# Mutating a minibinder against TonB

Our target is the energy transducer TonB from Flavobacterium.

Target sequence: MKKIILLILVFCAFQNAQSQTDSSKAQPNEDNSIYNSGGIEVKPEFKGGLNKFYEYIAKNYRSPDVPGLKGKLLISFVVEKDGSITDIKVLKDIGYGSGEEAIRILKNCPKWSPAEQNGKTVRCQFMLPIAIQTP

Starting binder: SLFLRNLRAILREFDRMFARFPRQFREAVRRIVRNFEREMAEAAREGREEMREVLREFERAMAEAVRDYPPEARGIARQLIQVLRMLIEDQ

Predicted structure:
């Protein structure tokens, strides 16, 4: 059985914020603070970038056996200081086990390069839309 | 409804992202978000165009709320708007 998942996620490029010319002087002095990827100086990154991450997902994702399913998942997770993935949440599910499968893939995900803020490695929340389309 | 459940989960997660900012800012954002959630619940019964109009109003209110705060707040607000737009268009 073949499943075709189209992961052309032009909207994921929206997380490439180029607003780092005047970095915030917010005063986070908490060692365990969680930053947001939309406002951070150095974003967390899968090896080879977001395109490679979607390739990893596409290779490993087991699509539901539901003809004509079309929709988007939204997954939130934390990239830890050591690059591990934690705190995986399904913020938008489309059912049929789709969210659970995304969690499985992220739990087995290779470590990312961690985020940085003010020259320090920090914990960072990342949001990932996943487009699901079955034949 | 599934839309409202998804909406609330998204809004709750973004509330956590603003936790590092001063209390006055957080309270202003929460007021804007509560009003938005109420209006969106009504708009969702009417149709996608009404939802888009409510989102545009929310975007304007958030832009004003973050205007005098560090660029990080603007980045978070921009991400929230993008996610909400995706939710609406995927309805």
């Amino acid at each position: 059985m073949k499943k075709i998942i189209l992961l052309i996620l032009v909207f994921c490029a929206f997380q490439n914020a180029q607003s780092q010319t005047d970095s915030s002087k917010a005063q986070p002095n908490e060692d365990n603070s969680i930053y947001n990827s939309g406002g951070i100086e150095v974003k967390p990154e899968f090896k080879g970038g977001l395109n490679k991450f979607y390739e990893y997902i596409a290779k490993n994702y087991r699509s539901p056996d539901v003809p004509g399913l079309k929709g988007k998942l939204l997954i939130s997770f934390v990239v830890e200081k050591d690059g591990s993935i934690t705190d995986i949440k399904v913020l938008k599910d489309i059912g049929y086990g789709s969210g659970e499968e995304a969690i499985r893939i992220l739990k087995n995900c290779p470590k990312w390069s961690p985020a940085e803020q003010n020259g320090k490695t920090v914990r960072c929340q990342f949001m990932l839309p996943i487009a699901i389309q079955t034949p | 409804s599934l839309f409202l459940r998804n909406l609330r989960a998204i809004l709750r997660e973004f509330d956590r992202m603003f936790a590092r900012f001063p209390r006055q800012f957080r309270e202003a954002v929460r007021r804007i978000v509560r009003n938005f959630e109420r209006e969106m619940a009504e708009a969702a019964r009417e149709g996608r165009e009404e939802m888009r109009e409510v989102l545009r109003e929310f975007e304007r209110a958030m832009a004003e709320a973050v205007r005098d705060y560090p660029p990080e707040a603007r980045g978070i607000a921009r991400q929230l708007i993008q996610v909400l737009r995706m939710l609406i268009e995927d309805q």

Every structure and every change in binding here comes from computation, not from measurement.

## M to Q at position 86, D to T at position 90

Consider M to Q at position 86 and D to T at position 90. Predicted affinity falls sharply relative to the parent sequence, our best binder so far. In the parent's helix 4, M86 rests against target K72 and L74, while D90 hydrogen-bonds to the K72 backbone and forms a salt bridge with target K92. The variant has no reliable pose, perhaps because it gives up both a hydrophobic side chain and a charge.

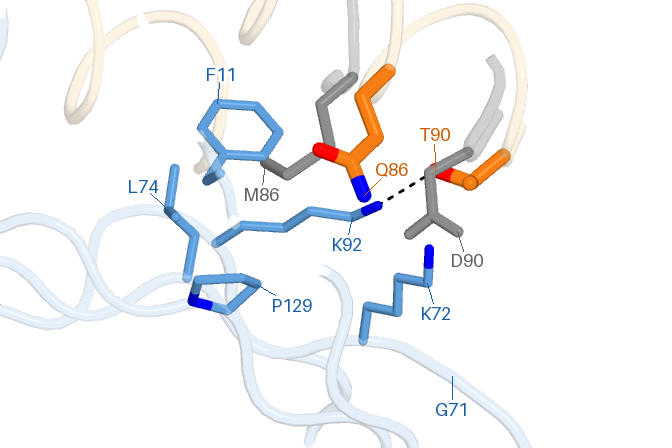
Q86 and T90 near target K72, L74 and K92, with old side chains gray, new ones orange and target residues blue. These views use one predicted model apiece and draw its polar contacts as dashes; only those that persist from model to model count as bonds in the text.

## R to Y at position 16, P to D at position 70

Next come R to Y at position 16 and P to D at position 70. Predicted affinity: much worse. Helix 1 trades the salt bridge between R16 and target D87 for a tyrosine that only grazes target I34. Loop position 70 makes glancing contact either way, and the pose moves.

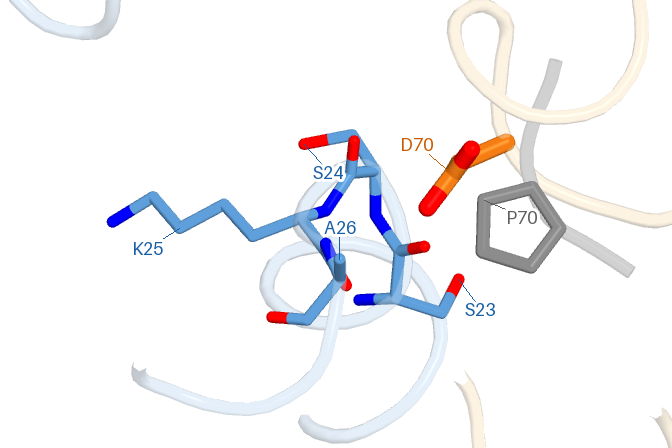
P to D at position 70, with target S23, K25 and A26.

## E to K at position 72, Q to Y at position 79

The binder bearing E to K at position 72 and Q to Y at position 79 is predicted to engage TonB less tightly than the parent. As the pose changes, position 72 leaves target G39 for T21, and position 79 swaps a hydrogen bond to target N36 for packing against M127. Binder M17 also loses N36, so that asparagine may matter.

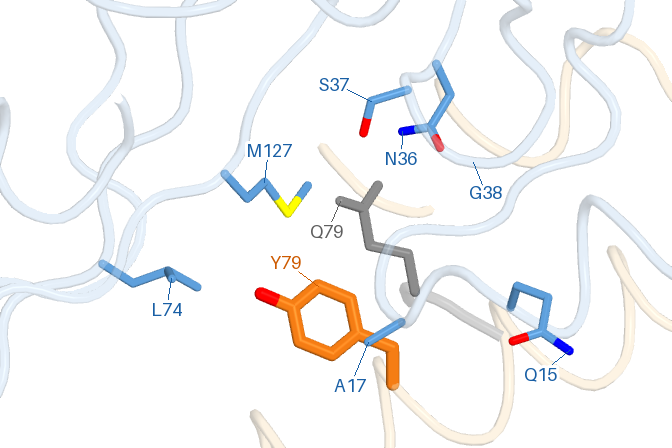
Q to Y at position 79, with target N36, S37 and M127.

## Q to F at position 82, V to I at position 83

Together, Q to F at position 82 and V to I at position 83 are binding-neutral in the prediction. Position 82 lets go of target F14, and position 83 moves from target L74 to M127. The binder settles differently and loses the R16 salt bridge, with no net benefit from the added bulk.

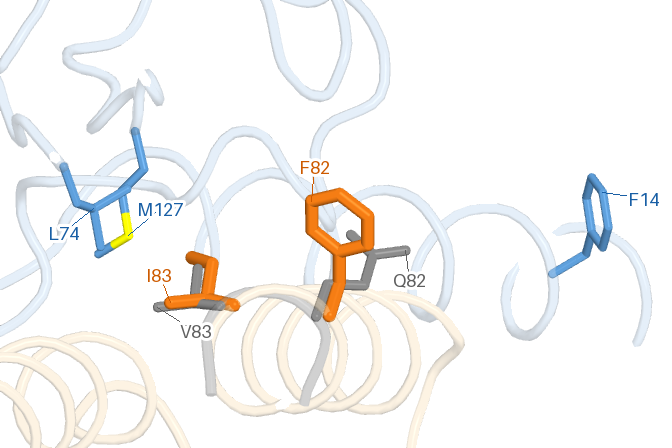
F82 and I83, with target F14, L74 and M127.

## M to Q at position 17, I to V at position 81

Our model suggests that M to Q at position 17, with I to V at position 81, enhances recognition of the target. M17 packs against target N36, Q125 and M127, whereas Q17 hydrogen-bonds to N36 and Q125. An amide plausibly suits these polar neighbors, although binder E13 loses its bond to target S76. Position 81 has no lasting contact, but we cannot exclude its contribution. We carry both mutations forward.

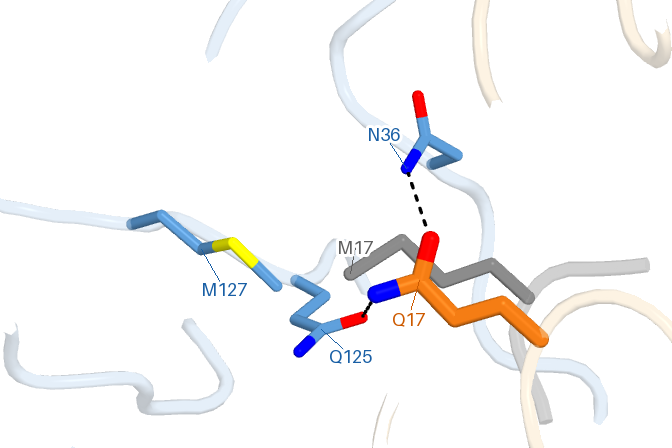
M to Q at position 17, with target N36, Q125 and M127.

## R to M at position 20, Q to L at position 79

Consider R to M at position 20 and Q to L at position 79. Modelled affinity drops. R20 hydrogen-bonds to the backbone of target I34, and Q79 to target N36. Their nonpolar replacements can make neither bond, and instead lean on target Q27 and A17, apparently a poor exchange.

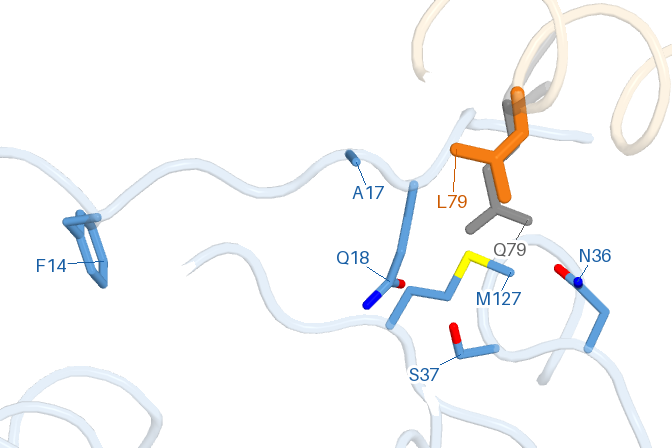
Q to L at position 79, with target A17, N36 and S37.

## P to R at position 71, V to A at position 83

Now we have P to R at position 71 and V to A at position 83. Predicted affinity: greatly improved. Position 71 leaves target D22 and hydrogen-bonds to the backbone of target G39. Position 83 moves from target F14 and L74 to M127. Binder Q79 and M86 gain contact with target M127 and P129, so alanine may let helix 4 seat better. R16 replaces Q17 as a hydrogen-bond partner of target Q125. This variant becomes the parent sequence.

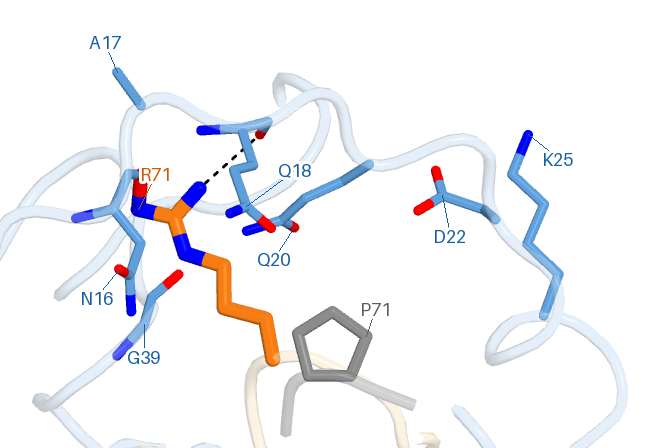
P to R at position 71, with target D22 and G39.

## R to Q at position 20, R to K at position 48

With R to Q at position 20 and R to K at position 48, the binder is expected to hold TonB about as tightly as the parent. Q20 touches target P28 in place of bonding to I34, so that bond looks dispensable. Position 48, in helix 3, has no stable target contact. We keep the parent.

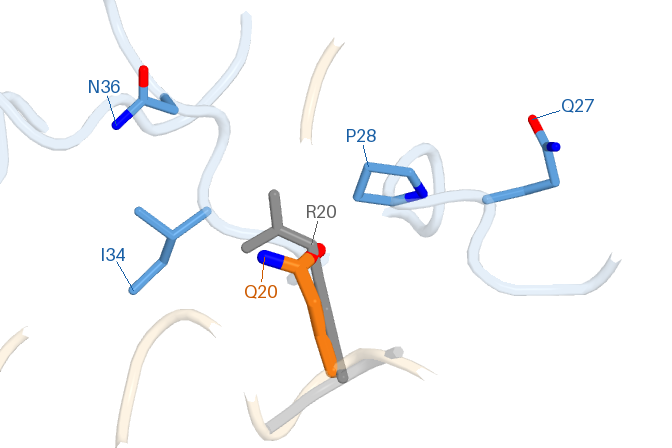
R to Q at position 20, with target P28 and I34.

## E to A at position 72, I to V at position 76

E to A at position 72 plus I to V at position 76 is computed to be roughly neutral. E72 only brushes target Y35, so alanine has little to lose, and V76 still packs against target N36 despite a shifted pose. Neither mutation is retained.

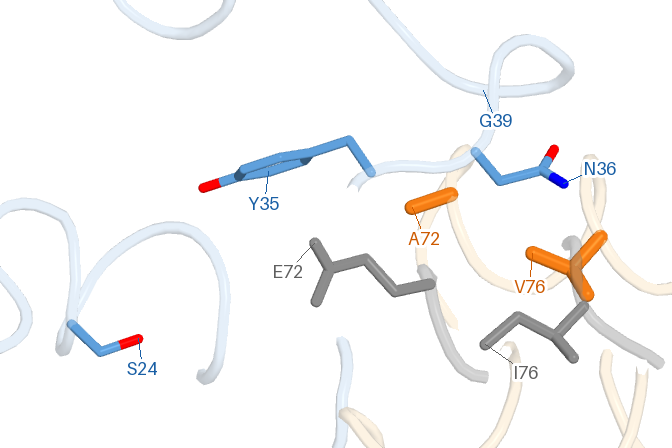
A72 and V76, with target Y35, N36 and G39.

## N to L at position 6, Q to I at position 82

Our model suggests that N to L at position 6, with Q to I at position 82, severely hinders recognition. N6, in helix 1, lies against target K92 and hydrogen-bonds to the backbone of D93, which a leucine side chain cannot do. Q82 has no persistent contact, so suspicion falls on position 6, but there is no dependable pose to check.

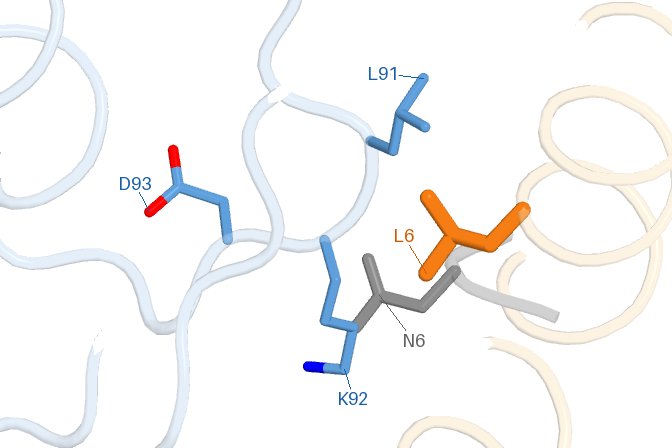
N to L at position 6, with target L91, K92 and D93.

## L to V at position 2, E to D at position 72

Consider L to V at position 2 and E to D at position 72. Predicted affinity is lowered. L2 packs against target I94, and the shorter valine loses that hydrophobic contact. D72 gains a hydrogen bond to the backbone of target N36 as the pose shifts, seemingly without compensating.

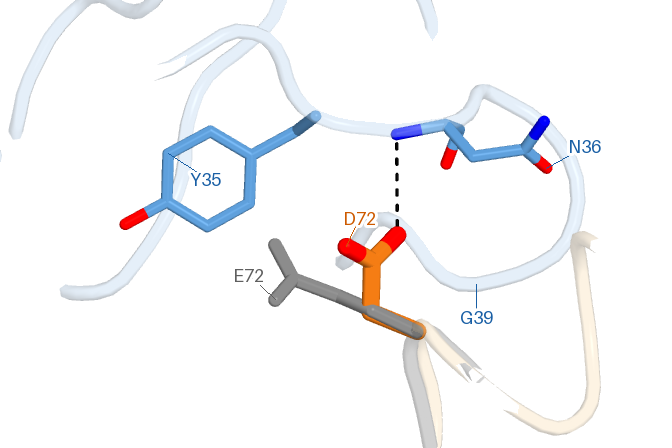
E to D at position 72 near target Y35, N36 and G39, with the old binder overlaid on the new pose.

## F to L at position 14, D to I at position 90

We turn to F to L at position 14 and D to I at position 90. Computed affinity: far worse, with no convincing pose. The mutations remove the aromatic ring against target M127 and the carboxylate that engages target K72 and K92. Replacing D90 again accompanies a large loss, though again alongside another mutation.

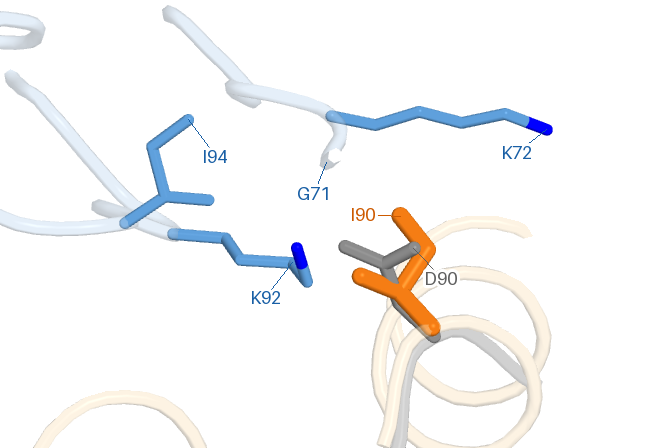
D to I at position 90 near target K72 and K92, with the variant overlaid on the parent's pose.

## R to P at position 71, R to K at position 78

The binder bearing R to P at position 71 and R to K at position 78 is predicted to bind about as tightly as the parent. Restoring proline removes the hydrogen bond to target G39, while position 78 has no regular contact either way. This suggests that the earlier large gain owes more to A83 than to R71. The parent stays.

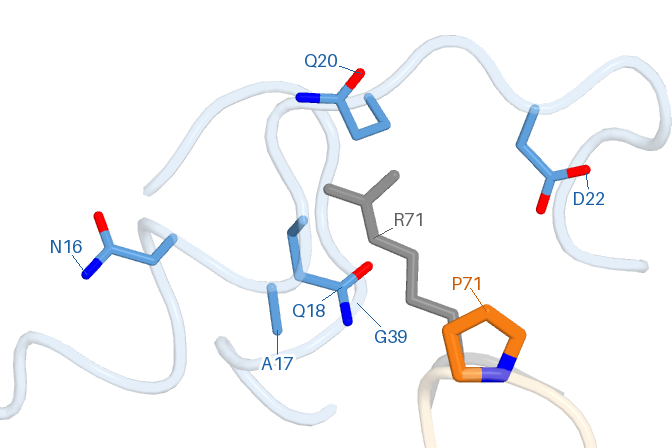
R to P at position 71, with target D22 and G39.

## L to F at position 2, E to D at position 13

L to F at position 2 with E to D at position 13 is a large predicted loss for binding. Yet F2 keeps target I94 and adds G95, and D13 keeps both the salt bridge to target K89 and the packing against L91. The pose moves, but these contacts do not explain the loss.

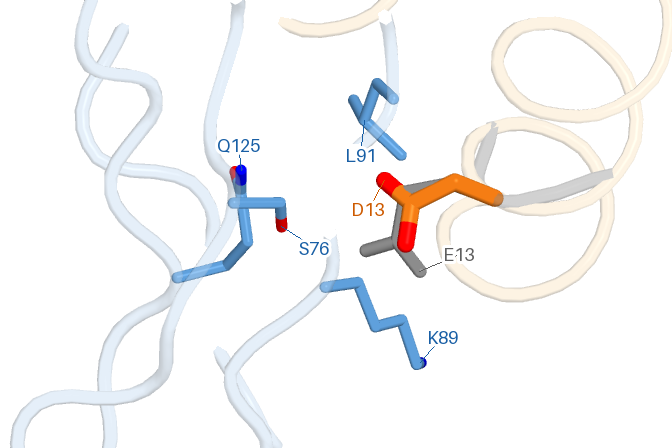
E to D at position 13 near target K89 and L91, with the old binder overlaid on the new pose.

## L to K at position 2, R to Y at position 78

Our model suggests that L to K at position 2, with R to Y at position 78, strongly hinders recognition. Lysine only skims target D93 and I94, and is probably a poor substitute for leucine's hydrophobic packing. Y78 finds no steady partner, and binder Q79 loses target M127.

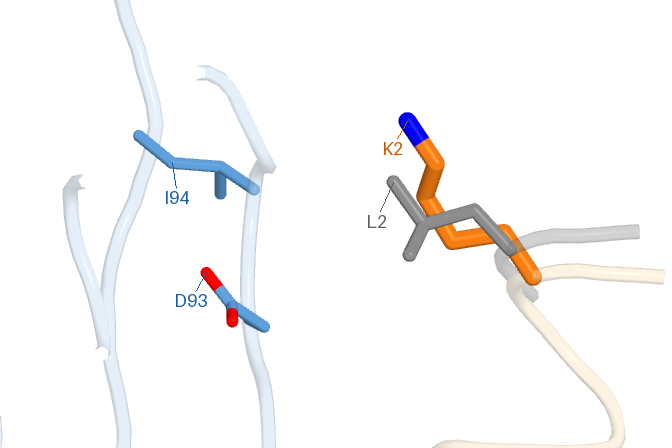
L to K at position 2, with target D93 and I94.

## E to A at position 39, E to Q at position 72

Consider E to A at position 39 and E to Q at position 72. Predicted affinity rises. Where E72 merely brushes target Y35, Q72 in the adjusted pose packs against Y35, N36 and G39 and hydrogen-bonds to the backbones of the latter two. An amide can both donate and accept hydrogen bonds, which may suit this loop. Binder position 39, in helix 2, makes no sustained contact, though its effect is not isolated. Both mutations join the parent sequence.

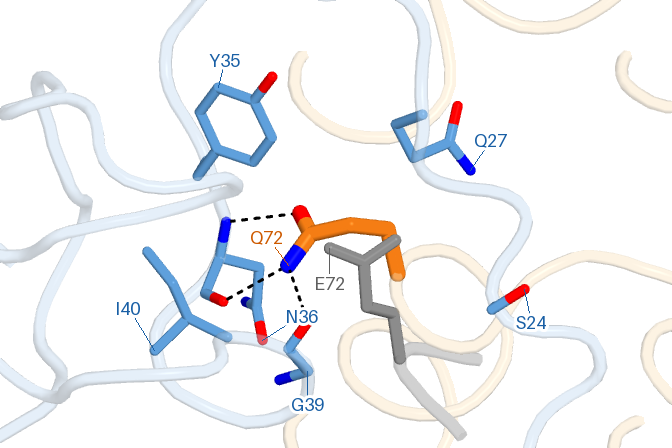
E to Q at position 72, with target Y35, N36 and G39.

## R to T at position 74, A to L at position 83

Here are R to T at position 74 and A to L at position 83. Predicted affinity: much worse, without a trustworthy pose. Binder R74 has no stable contact, while A83 sits against target M127. Leucine may crowd that spot, although isoleucine is tolerated in an earlier background and threonine could also disturb helix 4.

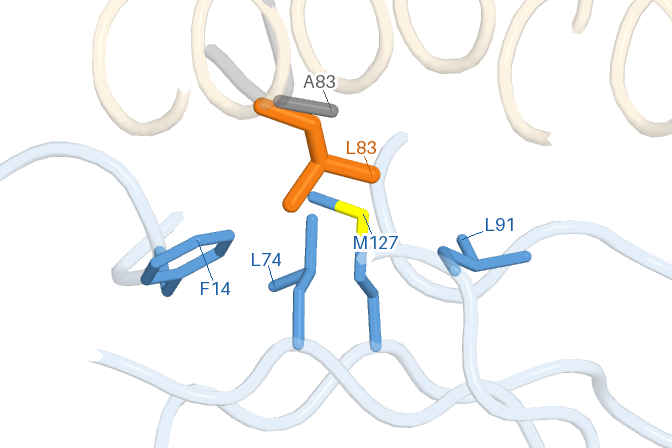
A to L at position 83 near target L74 and M127, with the variant overlaid on the parent's pose.

## The best design and what TonB wants

The best design carries Q17, A39, R71, Q72, V81 and A83, and is predicted to bind far better than the starting binder.

Final sequence: SLFLRNLRAILREFDRQFARFPRQFREAVRRIVRNFERAMAEAAREGREEMREVLREFERAMAEAVRDYPRQARGIARQLVQALRMLIEDQ

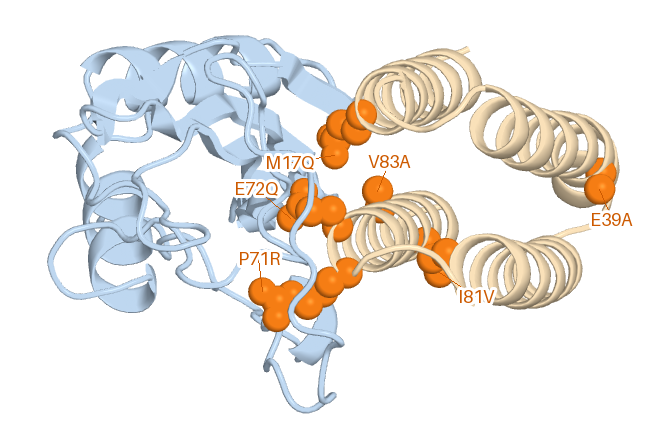
The final complex, with the target pale blue, the binder pale orange and mutated side chains as orange spheres.

Because the mutations come in pairs, individual preferences remain inferences. Helices 1 and 4 carry most of the interface. On helix 1, the predictions favor leucine at position 2 against target I94, asparagine at 6 for the backbone of target D93, glutamate at 13 for target K89, and phenylalanine at 14 against target M127. On helix 4, they favor a small alanine at 83 against target M127, methionine at 86 against target P129, and aspartate at 90 for target K72 and K92.

Around target N36, they favor hydrogen-bonding amides, namely glutamines at 17, 72 and 79, with isoleucine or valine packing at 76. Positions 20 and 71 look more forgiving. The predictions argue against nonpolar replacements at 6 and 79, removing the charge at 90, and placing lysine at 2 or leucine at 83.